The target was a putative transcription regulator containing an HTH domain, from Desulfovibrio ferrophilus.

Target sequence: MEKIIVNLCESLHLQKPNRQARLKAWMVTYGLESRELARAAGVSPQMMSMIISGRRAPRERIERLVQAGVPRELLPDPREGKRSSSSSIA

Starting nanobody, numbered sequentially along its chain: QVQLVESGGGLVQAGGSLRLSCAASGFYIGFNSMYWYRQAPGKEREWVAAISNKGTSTRYADSVKGRFTISRDNAKNTVYLQMNSLKPEDTAVYYCNVNIPRSLSYSENYWGQGTQVTVSA

Modelled complex:
Amino acid sequence: MEKIIVNLCESLHLQKPNRQARLKAWMVTYGLESRELARAAGVSPQMMSMIISGRRAPRERIERLVQAGVPRELLPDPREGKRSSSSSIA
Amino acid sequence: QVQLVESGGGLVQAGGSLRLSCAASGFYIGFNSMYWYRQAPGKEREWVAAISNKGTSTRYADSVKGRFTISRDNAKNTVYLQMNSLKPEDTAVYYCNVNIPRSLSYSENYWGQGTQVTVSA
Repeated sequence: MEKIIVNLCESLHLQKPNRQARLKAWMVTYGLESRELARAAGVSPQMMSMIISGRRAPRERIERLVQAGVPRELLPDPREGKRSSSSSIA
Repeated sequence: QVQLVESGGGLVQAGGSLRLSCAASGFYIGFNSMYWYRQAPGKEREWVAAISNKGTSTRYADSVKGRFTISRDNAKNTVYLQMNSLKPEDTAVYYCNVNIPRSLSYSENYWGQGTQVTVSA
């Protein structure tokens, strides 16, 4: 019984919203739209949509967003984009 | 390379007015609350005013309420402090300030170099 209770608490903790959902919630909290982030990063609306979803993580653009005031942990990690780099070599 | 550059300070007689500007670069002010602080000679820096990222909420220190107005123009990346009914006690270096979150648990404070306001009796 005690072990099951601990597992339920850990399960509830592990059910936190993913990065994209947390970024969108942060944007709603501060009344920000994707076009404002796109302007800050100097990217098209289409590229910003890809960054928000995590399909693209261009290092320079991510750093511009952090510089502008988007918390780093809410943005895709450019270092985790290595799978795309590995694929493009092949 | 976040930069904040204040301007608009000067010498003014008591009862007069000044408008300070804070030009920001290296970040977009529309993401952050912006602040004015001041520091009189021999005193600690004190908070003066705050404005939310969209400009919909403003707050003031009791000593300046009704006399000072903070505003922002996000398109110009600039924050303003309109100072009316100035008193000699308002004599200080005025600083623009921003807190930029770098993570959900950590933020960095950035300060301008300040602009001198001197109010003569």

All structures and binding effects described here were computed, and would need to be confirmed by experiment.

The predicted outcome of P101M and S103Y, made together in CDR3, was a gain in binding to the target. The starting nanobody could not be placed on the target with confidence, so there were no earlier contacts to compare. In the variant, Met101 lay against target Pro71, and Tyr103 against target Arg72 and Glu73. Both new side chains offered more surface than those they replaced, which probably helped the loop settle, although their contributions could not be separated. This variant became the reference, the design on which further mutations were made and against which they were judged.

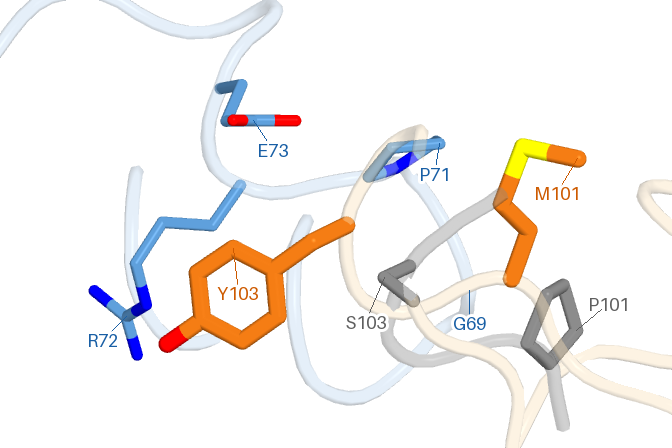
P101M and S103Y beside target Pro71, Arg72 and Glu73, with old side chains in gray, new ones in orange and target residues in blue. Each close-up shows one of several predicted models, with close polar atoms joined by dashes; the description keeps to bonds found in a majority of the models.

With Y28W and G30L engineered into CDR1, the nanobody was predicted to be a much tighter partner for the target. Tyr28 had rested on target Ala68 and formed a main-chain hydrogen bond with it. Trp28 preserved both interactions and extended over target Arg39 and Ala40. Gly30 had only grazed target Leu32, whereas Leu30 packed against both Leu32 and Glu36. Elsewhere, binder Lys54 gained a hydrogen bond to the backbone of target Gly31, and binder Phe31 lost contact with target Trp26. Wider nonpolar coverage of the target's helices was a plausible source of the gain, which belonged to the pair. Both mutations were carried into the new reference.

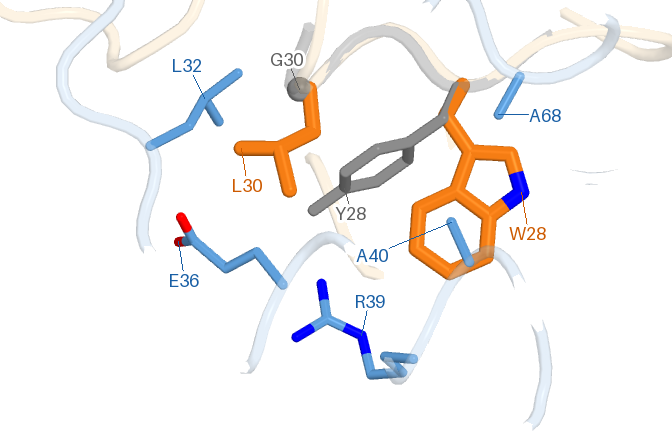
Y28W and G30L with target Leu32, Glu36, Arg39, Ala40 and Ala68.

Put simply, W28Y and R102Y made the modelled binder stick to the target far less tightly. The restored Tyr28 still touched target Ala40 and Ala68, but lost Arg39 and the main-chain bond to Ala68, whose backbone now bonded to binder Asn32. In CDR3, Arg102 had donated a hydrogen bond to the backbone of target Val66. Tyr102 merely leaned on that residue, though its main-chain bond to target Arg72 survived. Each position had thus surrendered a polar anchor, and either could have driven the loss. The reference was retained.

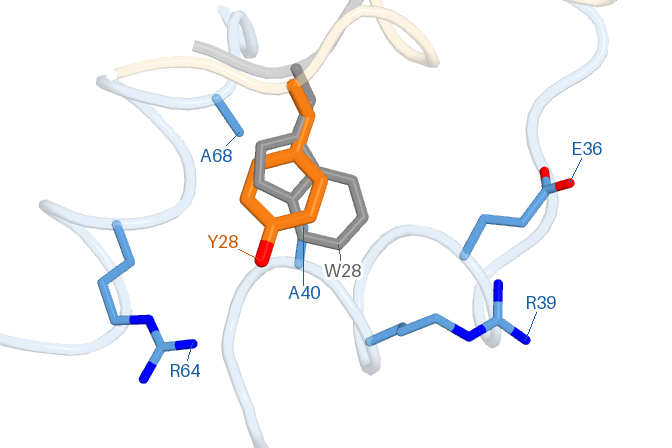
W28Y among target Glu36, Arg39, Ala40, Arg64 and Ala68.

The computed outcome of F31W in CDR1 and L104Y in CDR3 was a large loss of binding. In the reference, Phe31 sat in a mostly hydrophobic pocket formed by target Leu32, Leu37, Ala40, Ala68, Gly69 and Val70. Leu104 contacted target Glu2, Pro71, Glu73 and Leu74, and its backbone hydrogen-bonded to Glu73. The variant had no reliable binding mode, so its contacts could not be assessed. An indole may have been too large for the pocket, but the accompanying mutation prevented a firm assignment, and neither was kept.

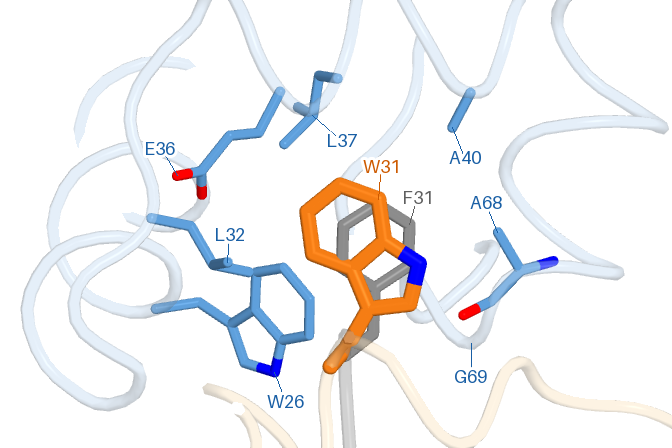
F31W with target Trp26, Leu32, Leu37, Ala40, Ala68 and Gly69.

When F31Y was introduced alone, the target was predicted to find the nanobody a much looser partner. Again no position on the target could be assigned with confidence, although the only difference from the reference was a hydroxyl group. At the tip of a ring enclosed by the target's leucine, alanine and valine side chains, that group would need both extra room and a hydrogen-bonding partner. The pocket probably offered too little of either, and Phe31 stayed.

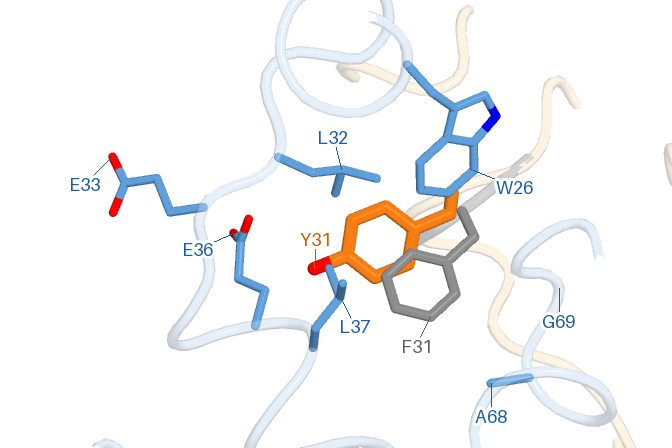
F31Y laid onto the pose of the reference, with target Trp26, Leu32, Leu37, Ala68 and Gly69.

Together, W28L and L104E left the binder sticking to the target about as before, according to the prediction. Leu28 gave up target Arg39 but kept the packing on Ala40 and Ala68 and the main-chain bond to Ala68. Glu104 lost target Glu2 and Pro71, held on to Glu73 and Leu74, and formed a salt bridge with Arg22, at the price of bringing its charge near that of Glu73. Binder Phe31 also regained target Trp26. Gains and losses may have cancelled, but the result suggested that tryptophan was not indispensable at position 28. With no clear advantage, the variant did not replace the reference.

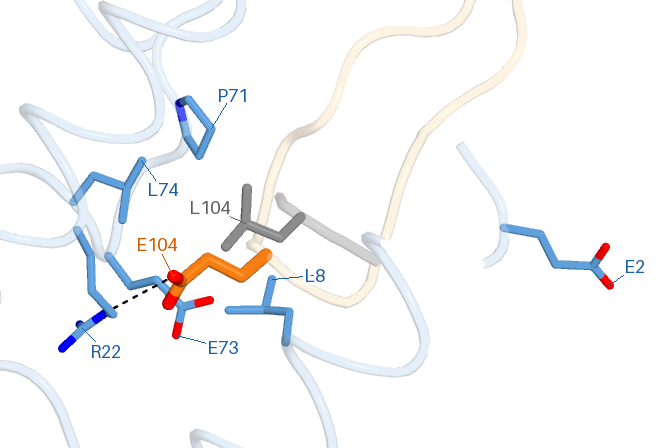
L104E with target Glu2, Arg22, Pro71, Glu73 and Leu74.

For L30R and L104F, the predicted outcome was a large loss of binding. Arg30 remained against target Leu32, and made a salt bridge with Glu36 and a hydrogen bond to the backbone of Gly31. These were interactions that binder Lys54 had previously supplied and now lost, so the arginine appeared to displace its neighbour rather than add anything. Phe104 packed only on target Glu73 and Leu74, without the backbone hydrogen bond or the Glu2 and Pro71 contacts of leucine. Both effects may have contributed, and the pair was discarded.

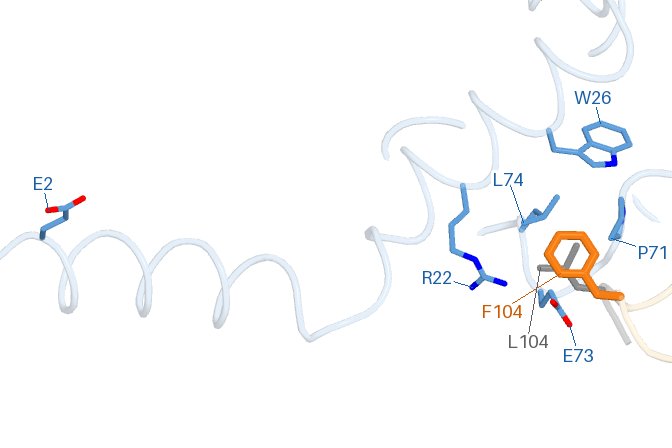
L104F with target Glu2, Arg22, Pro71, Glu73 and Leu74.

Engineering G26L into CDR1 produced what was expected to be a far looser partner. Gly26 had brushed target Gln67, and Leu26 made no persistent contact with the target at all. The larger changes lay further along the loop, where Trp28 lost its main-chain bond to target Ala68 and Leu30 came away from target Leu32 and Glu36. A new bond from binder Asn32 to the Ala68 backbone evidently did not compensate. Glycine tolerates backbone angles that other residues do not, and may have been needed to shape CDR1. It remained in the reference.

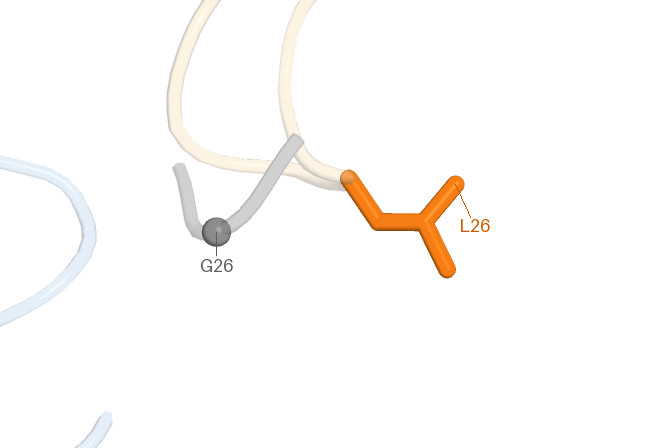
G26L with the earlier binder laid onto the new pose, where no target residue is near enough to be drawn.

In the model, L30I and L104D made the binder stick much less tightly. Ile30, branched closer to its backbone than leucine, kept target Glu36 but no longer reached Leu32. Asp104 formed a salt bridge with target Arg22 and retained the backbone bond to Glu73, but lost Glu2, Pro71 and Leu74 while sitting close to the like charge of Glu73. Binder Phe31 picked up target Trp26. The glutamate tested earlier had made the same salt bridge while still covering Leu74, which hinted that side-chain length mattered, although the accompanying mutations differed. Neither mutation was adopted.

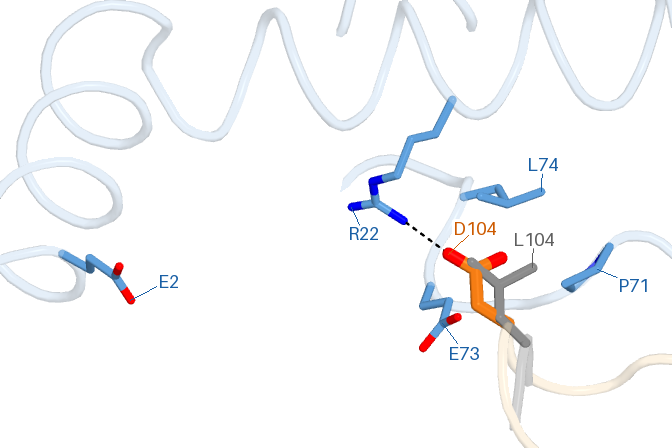
L104D with target Glu2, Arg22, Pro71, Glu73 and Leu74.

The outcome of L104Y on its own was a predicted loss of binding. Tyr104 kept the backbone hydrogen bond and the packing with target Glu73, but lost Glu2, Pro71 and Leu74. The rigid ring apparently could not follow the surface that leucine had fitted, and Leu104 was retained. Because this variant still had a defined pose, the more severe result of combining L104Y with F31W probably owed something to the tryptophan.

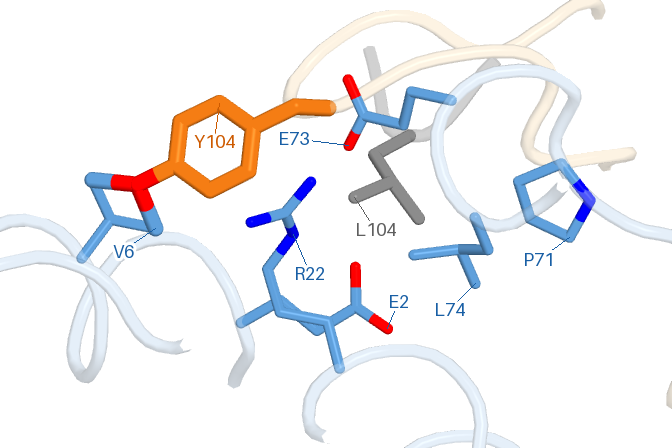
L104Y with target Glu2, Val6, Arg22, Pro71, Glu73 and Leu74.

With F27L in CDR1 and I100M in CDR3, the nanobody was computed to be a much looser partner. Before and after mutation, position 27 only skimmed target Gln67 and Ala68, and position 100 only skimmed target Gly69. The sole contact lost was between binder Leu104 and target Pro71, which hardly explained so large an effect. The original side chains may have supported the loops from within the nanobody, and both were left in place.

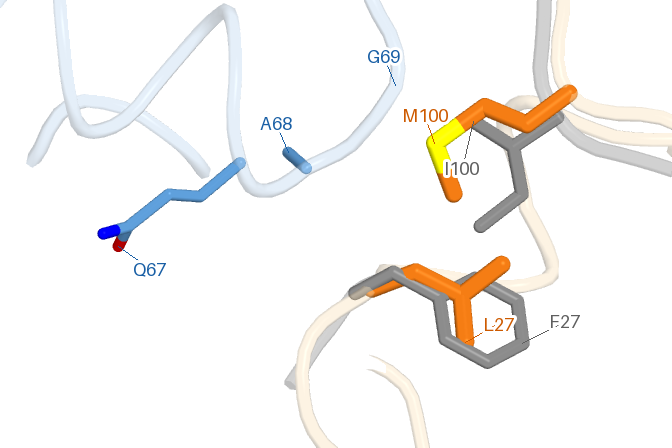
F27L and I100M near target Gln67, Ala68 and Gly69.

Combined in CDR1, G26R and F31Y were predicted to make the binder stick far less tightly. No dependable pose emerged to compare with the light contact of Gly26 on target Gln67 or the pocket contacts of Phe31. Since F31Y alone had already had this effect, the variant revealed little about arginine at position 26, except that it did not rescue the tyrosine. The reference was unchanged.

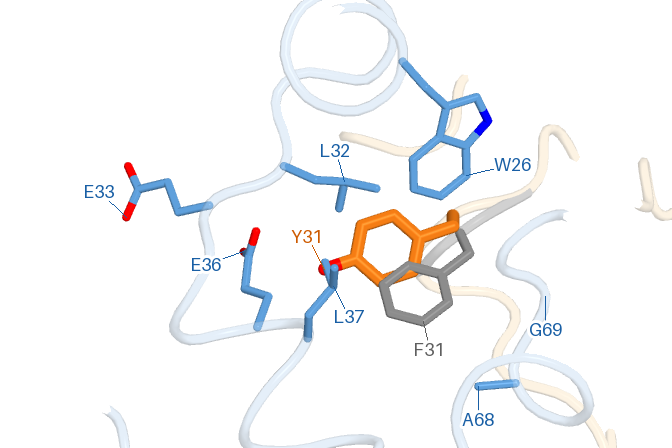
F31Y laid onto the pose of the reference, among target Trp26, Leu32, Glu36, Leu37, Ala68 and Gly69.

The predicted outcome of N53I, in CDR2, was a gain in binding. Asn53 had touched target Tyr30 and hydrogen-bonded to its backbone. Ile53 gave up that bond but packed against target Trp26, Tyr30 and Leu32. Nearby, binder Phe31 gained contact with target Trp26, Asn32 bonded to the backbone of target Ala68, and Lys54 settled against target Gly31. Covering this aromatic and aliphatic patch appeared to be worth more than the lost hydrogen bond, and the variant became the reference.

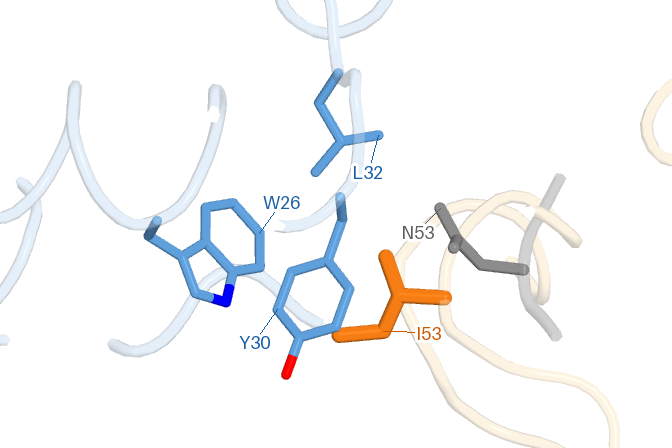
N53I with target Trp26, Tyr30 and Leu32.

Once R102K and L104I were engineered into CDR3, the target was expected to find the binder a far looser partner. Arg102 in the new reference hydrogen-bonded to the backbones of target Val66 and Gln67. Lys102 carried the same charge but kept only the main-chain bond to target Arg72, suggesting that the reach and multiple donors of the guanidinium group were what suited this site. Ile104 preserved the interactions with target Glu73 and Leu74 but lost Pro71. The loss could not be divided between these conservative mutations, and neither was carried forward.

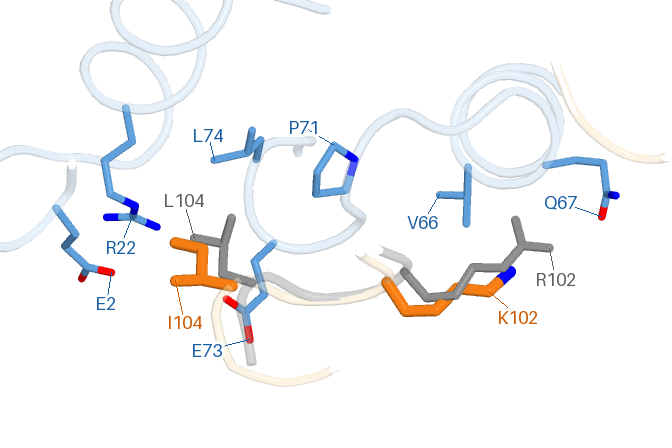
R102K and L104I with target Val66, Gln67, Pro71, Glu73 and Leu74.

By itself, S33E in CDR1 made the modelled binder stick much less tightly. Neither Ser33 nor Glu33 of the binder had a lasting contact with the target, so the contacts offered no explanation. A larger, charged side chain may have disturbed the neighbouring loops, and the serine was kept.

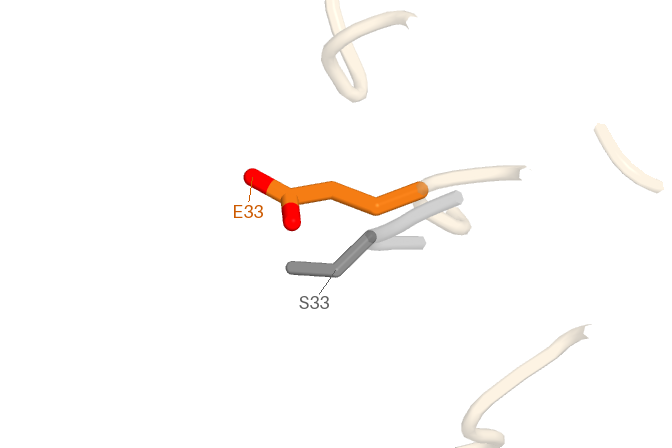
S33E, with no target residue close enough to be drawn.

The computed outcome of K54H in CDR2 and M101W in CDR3 was a large loss of binding. Lys54 had formed salt bridges with target Glu33 and Glu36, bonded to the backbone of Gly31 and lain against Leu32, while Met101 had rested on target Pro71. The variant could not be placed with confidence. Histidine, shorter and largely uncharged, was unlikely to maintain the salt bridges, and tryptophan may have crowded Pro71, but neither effect was isolated. Both mutations were dropped.

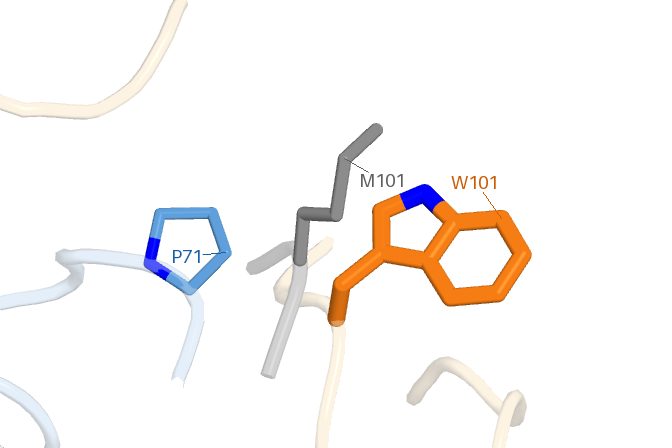
M101W laid onto the pose of the reference, beside target Pro71.

The best design overall was the reference carrying Y28W, G30L, N53I, P101M and S103Y. It had a confidently modelled interface and was predicted to bind far better than the starting nanobody.

Its sequence was: QVQLVESGGGLVQAGGSLRLSCAASGFWILFNSMYWYRQAPGKEREWVAAISIKGTSTRYADSVKGRFTISRDNAKNTVYLQMNSLKPEDTAVYYCNVNIMRYLSYSENYWGQGTQVTVSA

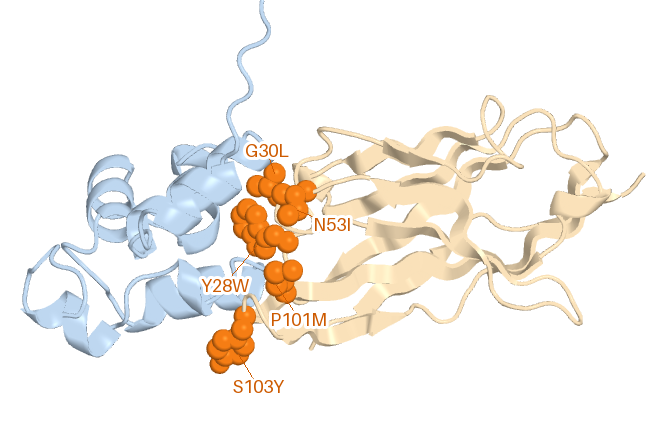
The whole final complex, with the target in pale blue, the binder in pale orange and the side chains that differ from the start as orange spheres.

Taken together, the predictions favored a hydrophobic centre bordered by specific polar anchors. Binder Phe31 filled the pocket around target Leu32, Leu37 and Val70, with Leu30 and Ile53 extending the nonpolar cover to Leu32, Trp26 and Tyr30. Position 28 suited a large hydrophobic side chain over target Ala40 and Ala68, with its main-chain bond to Ala68 intact. In CDR3, Met101, Tyr103 and Leu104 covered the target from Pro71 to Leu74. At the margins, the favored residues were a lysine at position 54 for target Glu33 and Glu36, and an arginine at position 102 for the backbone of Val66 and Gln67, although both were replaced only alongside other mutations.

The predictions argued against a hydroxyl or added bulk at position 31, an aromatic ring at position 104 and, less directly, a positive charge at position 30 competing with Lys54. They also favored leaving binder Gly26 and Ser33 alone, and probably Phe27 and Ile100, even though these residues made little contact with the target.